Student: The target is an HDOD domain family protein from an endosymbiont of Riftia pachyptila.

Target sequence: MIEVGMKKHILFVDDEPNVLAGLRRSLRTQRAEWQMAFCDGARDALELIDQTHFDAVVTDMRMPGMDGGELLNRLAEKHPDTVRIVLSGHSDQETIMRSVGPAHQYLNKPCEVDVLKRVLARAFSCVSCWAVKRSSR

Starting minibinder: SEEDEGLSPIEIVTQILFDAKIGKIDPKNLSEEDIEKLAKNFKKMSYKLFLQFRKELKKVLPDNFDEIIKKLPPERQ

A model of the two together, with the target as the first chain:
């Protein structure tokens, strides 16, 4: 059920151009339901998040400068209602520990597009939680 | 089950915790299936990751915490 008719707004953050290009191609059929932005670093992502509302941020863990864990820490503090998802490699266990609290969902790389679609759709489908959370930011 | 196909222990645990945070799962009354999934996947984690997720478990699912921990090997209780 489309409750309000508004598209969900999702930010994808990854410093690898081929990953962003692949996501853009693989998710093109979701453009009817999702507004999607793609960003190649955590600093630029923070600037976008401060200027524009996002319903979800999907970030890589390892990025030059500020990593995905720190990005999500800042996002959790300033925008607690935004869904926070990390994509991380299987060899990043100690790095993953920084994302345990601020991340809502951890997904392994490579992440199948269908898994990503299901996780995001599931996160957006909680109508009662969505309506109630407006009062408890 | 089908939702567990291809998911790592970390992915499964974070999915259940997330569902509880957003209200898809009742955080006061987890199903036996979800309790068993959490216990099973906590056994598979490295000890360091388990300790971090144990803290998160207590925050998110305090009413089910003891029941889940009791199903783990003694060294993780």
């Amino acid at each position: 059920m489309i409750e309000v008719g508004m598209k969900k707004h999702i930010l994808f953050v990854d410093d690898e151009p081929n990953v962003l290009a692949g996501l853009r191609r693989s998710l093109r059929t979701q453009r009817a339901e999702w507004q999607m932005a793609f960003c190649d670093g955590a600093r630029d992502a923070l600037e976008l998040i401060d200027q524009t509302h996002f319903d979800a941020v999907v970030t890589d863990m390892r990025m030059p400068g500020m990593d995905g864990g720190e990005l999500l820490n800042r996002l959790a503090e300033k925008h607690p209602d935004t869904v926070r998802i990390v994509l991380s490699g299987h060899s990043d266990q100690e790095t993953i520990m920084r994302s345990v609290g601020p991340a809502h969902q951890y997904l392994n790389k490579p992440c199948e597009v269908d898994v990503l679609k299901r996780v995001l759709a599931r996160a957006f489908s909680c109508v009662s939680c969505w309506a109630v959370k407006r009062s408890s930011r | 089950s089908e939702e567990d196909e291809g998911l790592s222990p970390i992915e499964i645990v974070t999915q259940i915790l997330f569902d509880a945070k957003i209200g898809k799962i009742d955080p006061k009354n987890l199903s036996e299936e979800d309790i068993e999934k959490l216990a099973k996947n906590f056994k598979k984690m490295s000890y360091k990751l388990f300790l971090q997720f144990r803290k998160e478990l207590k925050k998110v699912l305090p009413d089910n915490f003891d029941e889940i921990i009791k199903k783990l090997p003694p060294e993780r209780q």

Tutor: All structures and binding effects here are computed, not measured, and may be mistaken.

Student: Take aspartate in place of the binder's Glu11, which touches the target's Gln105 through Asn108, and methionine in place of its Leu49, which rests on the target's Gln93 and Met97. How does this design bind compared with the start?

Tutor: More weakly, by prediction, so the start remains the working design. No reliable pose emerges to show which replacement is responsible.

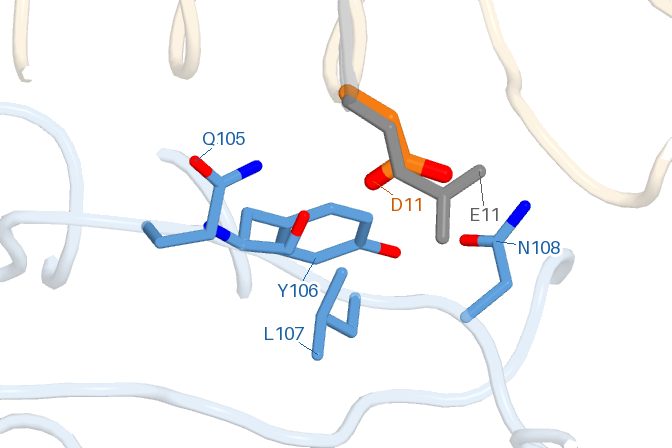
Aspartate in place of Glu11, overlaid on the earlier pose near Gln105 through Asn108, with old side chain gray, new orange and target residues blue. These views use one predicted model apiece and draw its polar contacts as dashes; the text goes by what most predictions agree on, which may be fewer bonds.

Student: Now arginine in place of Lys24, arginine in place of Phe53 and valine in place of Glu56. On the target, Lys24 touches Arg122 and Ser125, Phe53 touches Val100, and Glu56 grazes Val100 and Gly101. What is your estimate?

Tutor: Binding weakens, by this estimate, and the pose is uncertain. Arg53 may put a charge where Val100 favors a nonpolar partner.

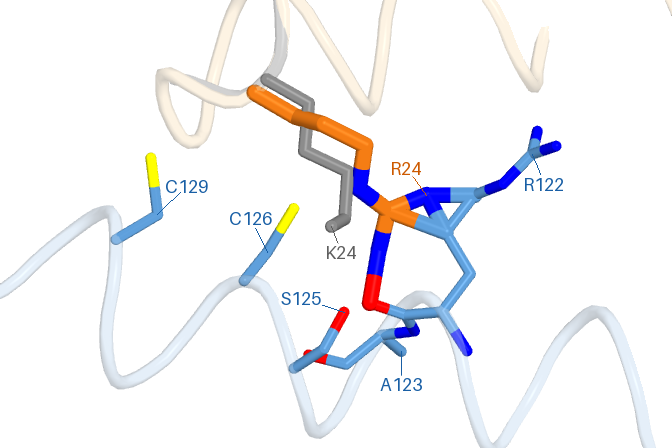
Arginine in place of Lys24, near the target's Arg122 and Ser125.

Student: Consider glutamine in place of Asp19, which forms a salt bridge with the target's Arg122, and tryptophan in place of Lys48, which brushes its Met97. Is it true that binding stays about equal?

Tutor: False; predicted binding is worse. Without a dependable pose, the cost cannot be assigned to lost charge or added bulk.

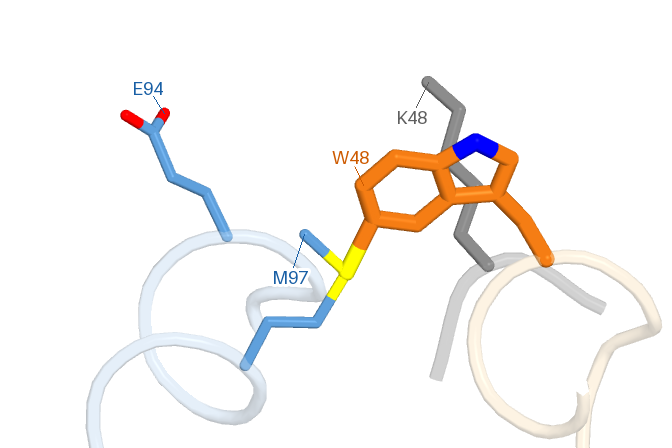
Tryptophan in place of Lys48, near the target's Glu94 and Met97.

Student: Try phenylalanine in place of Glu3, which has no steady contact, and serine in place of Thr14, which hydrogen-bonds to the target's Gln105 and Tyr106 backbone. Would this be preferred?

Tutor: Yes, it is predicted to bind better and becomes the working design. Ser14 keeps both hydrogen bonds, while Phe3 lies against the target's Arg118. Aromatic rings pair well with arginine, which may help, though neither replacement is isolated.

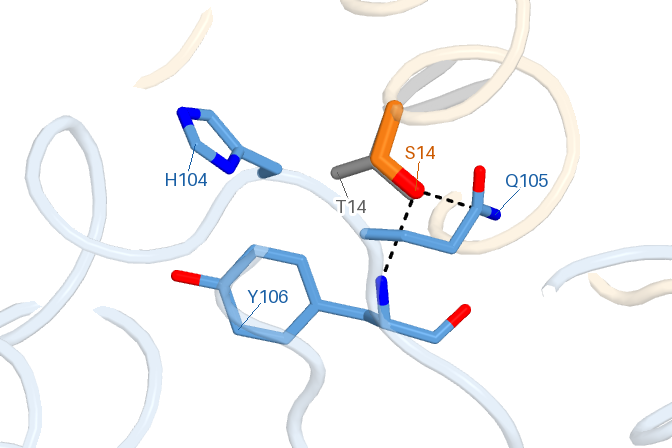
Serine in place of Thr14, near the target's Gln105 and Tyr106.

Student: Characterise serine in place of Asp19, alanine in place of Gln52 and lysine in place of Glu56. Asp19 pairs with the target's Arg122, Gln52 leans on its Met97 and Val100, and Glu56 hardly reaches Val100 and Gly101.

Tutor: Favorable: modelled binding improves, and all three carry forward. Ser19 hydrogen-bonds to Arg122, Ala52 touches Val100, and the binder's Lys21 gains contact with the target's His104. Lys56 hydrogen-bonds to the target's Val100 and Ala103 backbone, plausibly because its amine suits carbonyl oxygens that glutamate cannot donate to.

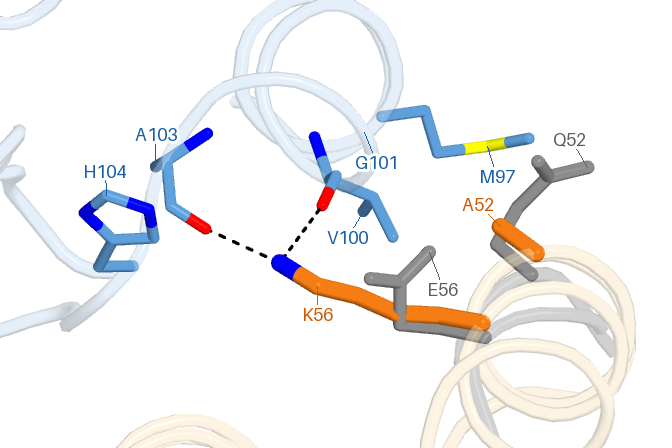
Lysine in place of Glu56 and alanine in place of Gln52, near the target's Met97, Val100 and Ala103.

Student: How does the binder fare with valine in place of Ala20, which has no steady contact, and threonine in place of Leu49, which sits against the target's Gln93, Ile96 and Met97?

Tutor: It is expected to bind more weakly than the working design. Val20 makes no steady contact either. Thr49 trades the packing for a hydrogen bond to Gln93, probably a poor exchange on this largely nonpolar patch.

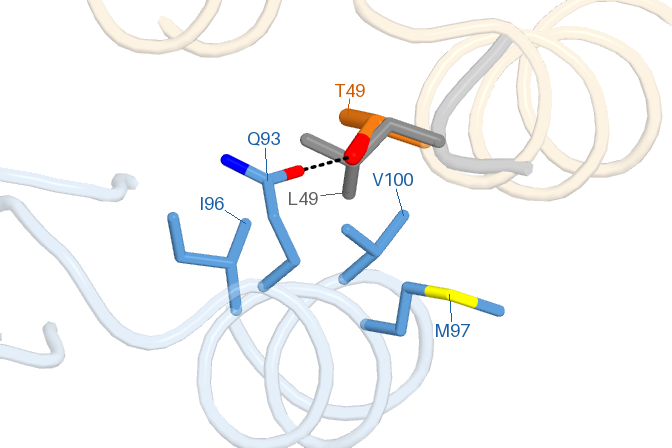
Threonine in place of Leu49, near the target's Gln93, Ile96 and Met97.

Student: What do you estimate for alanine in place of both Ser8 and Ser46, loop residues that hydrogen-bond to the target's Asn108 and Gln93 respectively?

Tutor: Binding weakens greatly, by this estimate, with no trustworthy pose. Alanine lacks the hydroxyl, so one or both bonds may be important anchors.

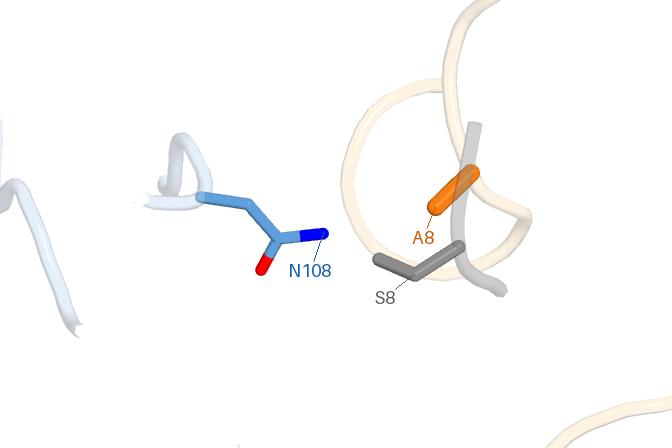
Alanine in place of Ser8, near the target's Asn108.

Student: Take lysine in place of Glu11, tryptophan in place of Ile22 and leucine in place of Ser46. On the target, Glu11 hydrogen-bonds to Asn108, Ile22 skims Arg122 and Ala123, and Ser46 bonds to Gln93. Equal binding, true or false?

Tutor: False; computed binding is far worse, and the pose is unresolved. Charge reversal, bulk and a missing hydroxyl could each contribute.

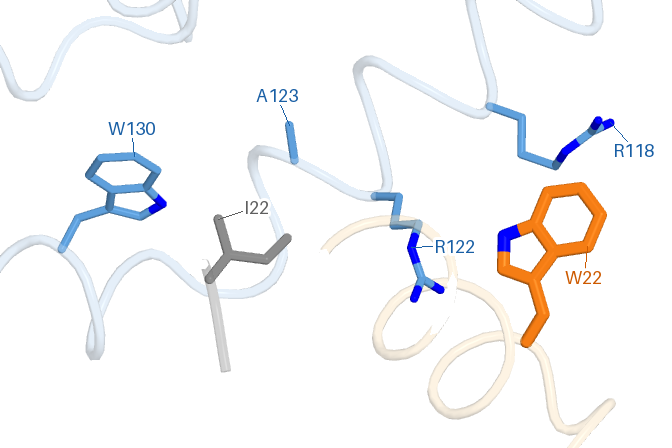
Tryptophan in place of Ile22, overlaid on the earlier pose near the target's Arg122 and Ala123.

Student: Would you prefer leucine in place of Phe3, now just grazing the target's Arg118, with lysine in place of Ala52, which touches its Val100?

Tutor: No, the working design is predicted to bind better. Leu3 rests on Arg118, and Lys52 reaches both Met97 and Val100, so the contacts do not explain the decline.

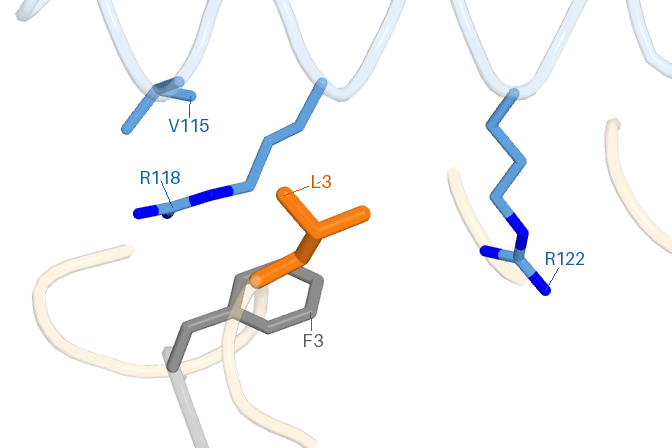
Leucine in place of Phe3 near the target's Arg118, with the old binder overlaid on the new pose.

Student: Characterise leucine in place of Lys24, valine in place of Ser46 and tyrosine in place of Phe53. Their target partners are Arg122 and Ser125, Gln93, and Val100, respectively.

Tutor: Strongly unfavorable: predicted binding suffers badly, and no pose is convincing. A third design lacking Ser46 falls sharply, hinting that its hydroxyl matters, although it never changes alone.

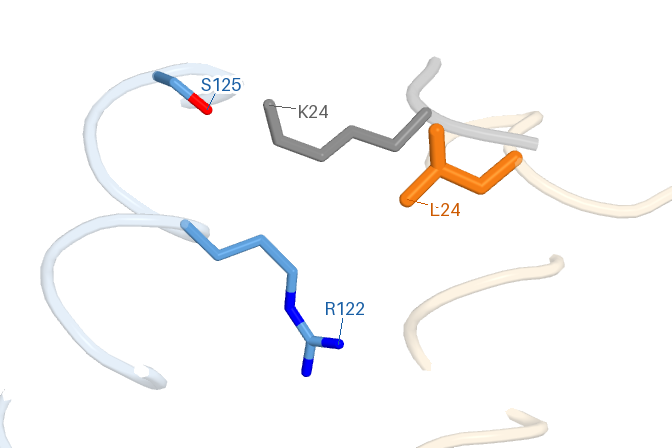
Leucine in place of Lys24, near the target's Arg122 and Ser125.

Student: Describe binding with tyrosine in place of Phe3, arginine in place of Lys21 and glutamine in place of Ala52. These currently meet the target's Arg118 (faintly), His104 and Val100.

Tutor: It is weaker in the model. Tyr3 still grazes Arg118 and Gln52 adds Met97, but the binder's Ser14 loses its bond to Gln105. Arg21 keeps His104 while approaching the target's Arg84, where like charges may repel.

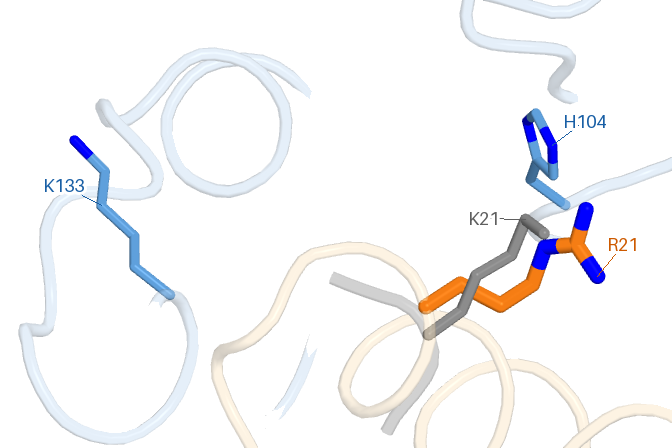
Arginine in place of Lys21, near the target's His104 and Lys133.

Student: Your estimate for leucine in place of Ser14, aspartate in place of Ile22 and histidine in place of Lys48? On the target, Ser14 bonds to Gln105 and Tyr106, Ile22 skims Arg122 and Ala123, and Lys48 touches Met97 and forms a salt bridge with Glu94.

Tutor: Binding is estimated to weaken sharply, with no credible pose. Leucine cannot make the side-chain hydrogen bonds that serine and threonine offer, one possible cause among the three.

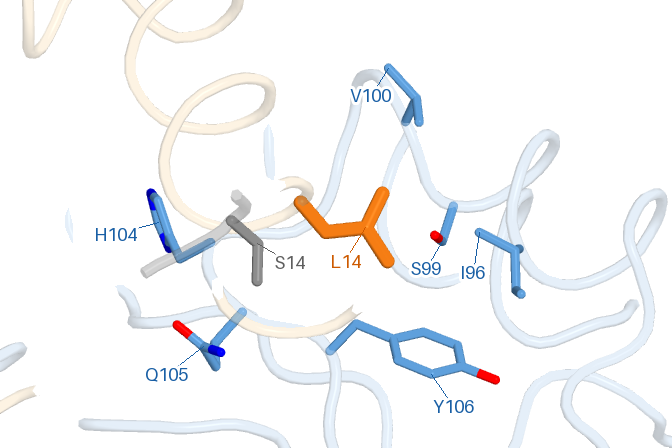
Leucine in place of Ser14, near the target's Gln105 and Tyr106.

Student: Suppose lysine in place of Glu11, which lies along the target's Tyr106 through Asn108, and arginine in place of Lys48, which meets its Glu94 and Met97. Is binding about equal?

Tutor: No, it is predicted to be much worse, and the pose is again uncertain. Arg48 preserves the charge, so suspicion falls on Lys11, now present in two steep declines.

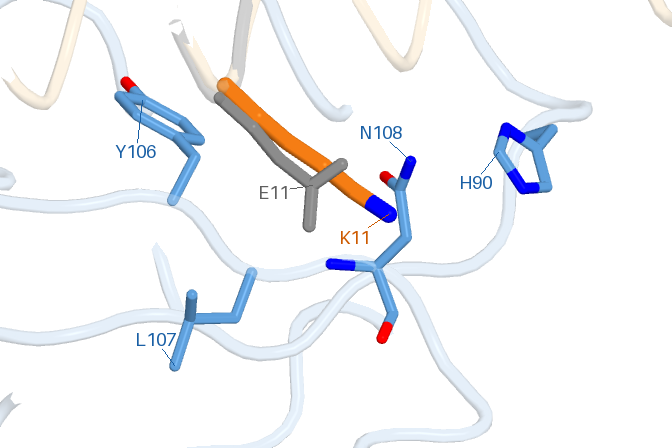
Lysine in place of Glu11, overlaid on the earlier pose near the target's Tyr106 through Asn108.

Student: Would glycine in place of Gln15, which scarcely meets the target's Gln105, and valine in place of Leu49, on its Gln93, Ile96 and Met97, be preferred?

Tutor: Yes, modelled binding is better, making this the working design. Gly15 still grazes Gln105, Val49 keeps all three partners, and the binder's Lys48 gains Gln93. Smaller residues may let the helices settle against the target, but credit cannot be divided.

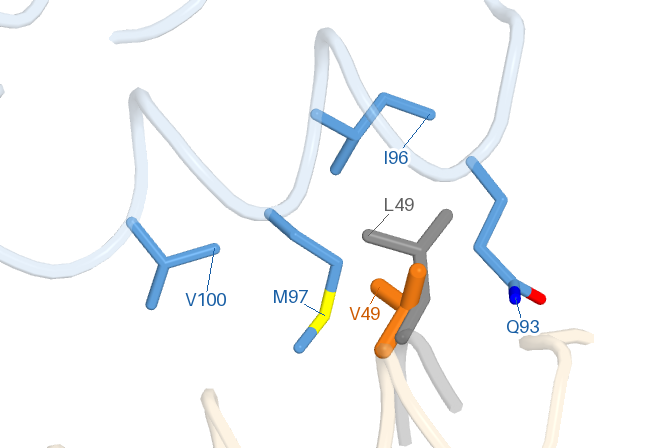
Valine in place of Leu49, near the target's Gln93, Ile96 and Met97.

Student: Characterise serine in place of Glu11, leucine in place of Val49 and valine in place of Leu61. Glu11 spans the target's Gln105 through Asn108, Val49 touches its Gln93, Ile96 and Met97, and Leu61 has no steady partner.

Tutor: Very unfavorable, by prediction. Ser11 bonds to Gln105 and the Tyr106 backbone but loses Asn108, Leu49 keeps only Met97, and Val61 stays out of contact. The binder's Ser19 also loses Arg122 and its Lys48 loses Gln93, suggesting a shifted fit.

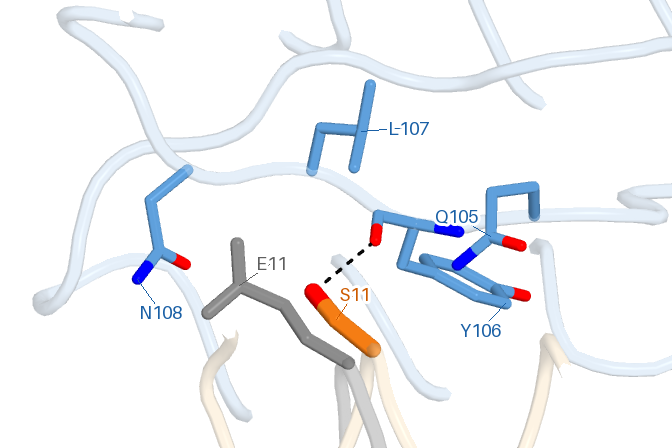
Serine in place of Glu11, near the target's Gln105 through Asn108.

Student: How does serine in place of Glu11 bind when joined by isoleucine in place of Lys24, which touches the target's Arg122 and bonds to its Ser125, and phenylalanine in place of Tyr47, which has no steady contact?

Tutor: About like the working design, by prediction, so nothing carries forward. Ser11 bonds as in the previous design, Ile24 keeps only Arg122, and Phe47 has no steady partner. Glu11 and Lys24 therefore seem replaceable, and the previous decline may owe more to Leu49 or Val61.

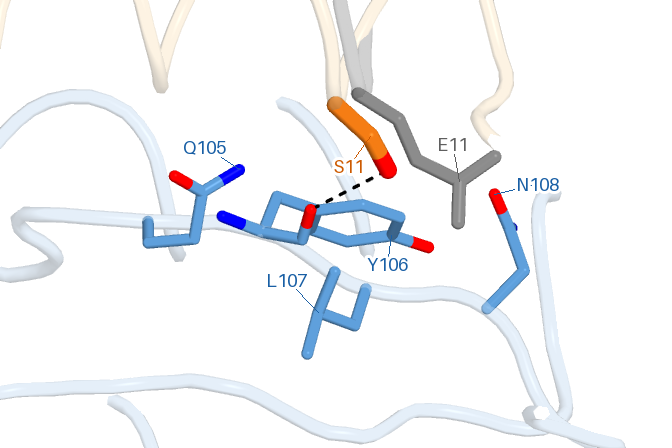
Serine in place of Glu11, beside the target's Tyr106 and Asn108.

Student: What is your estimate for aspartate in place of Ala52, which touches the target's Met97 and Val100, and arginine in place of Lys56, which bonds to its Val100 and Ala103 backbone?

Tutor: Binding weakens greatly, by this estimate. Arg56 keeps both bonds, while Asp52 loses Val100. A carboxylate against nonpolar residues is the likelier problem.

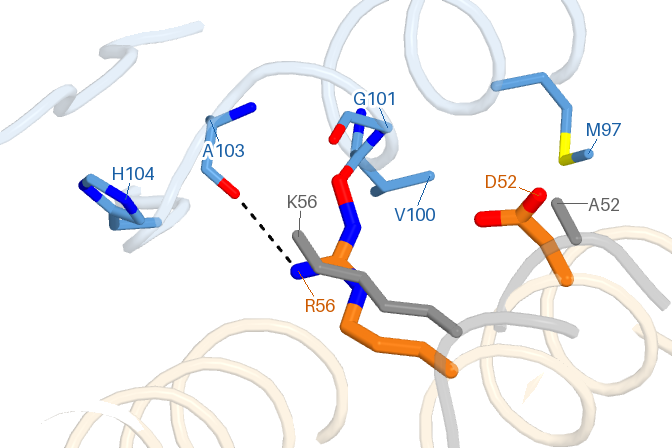
Arginine in place of Lys56 and aspartate in place of Ala52, near the target's Met97, Val100 and Ala103.

Student: Which design is best overall?

Tutor: The one carrying Phe3, Ser14, Gly15, Ser19, Val49, Ala52 and Lys56. It has a confidently modelled interface and is predicted to bind far better than the start.

Final sequence: SEFDEGLSPIEIVSGILFSAKIGKIDPKNLSEEDIEKLAKNFKKMSYKVFLAFRKKLKKVLPDNFDEIIKKLPPERQ

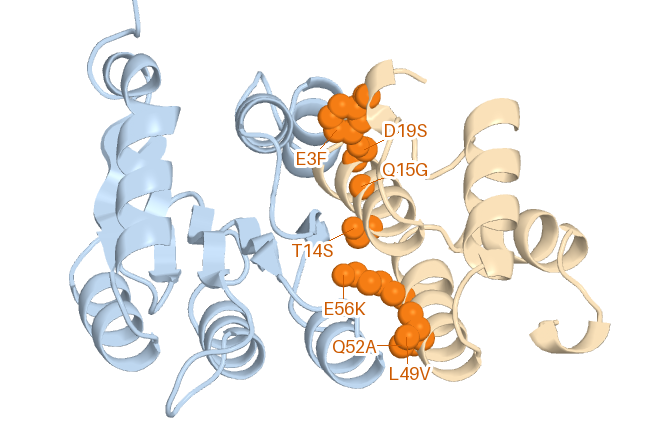
The final complex, with target pale blue, binder pale orange and changed side chains as orange spheres.

Student: What does this target want from a binder?

Tutor: The predictions favor hydrogen-bonding partners along the target's Gln105 through Asn108: a small hydroxyl at binder position 14, and glutamate, or in one setting serine, at 11. The binder's Ile10 and Phe18, never varied, add nonpolar packing on the target's Tyr106 and His104 respectively.

Against the target's Ile96, Met97 and Val100, they favor nonpolar Val49, Ala52 and Phe53, flanked by Ser46 bonding to Gln93 and Lys56 reaching the backbone. Phe3 and Ser19 suit the target's Arg118 and Arg122.

They disfavor lysine at 11, leucine at 14, arginine at 21, threonine at 49, charge at 52 or 53, and losing the loop serines, though each warning comes from combined replacements.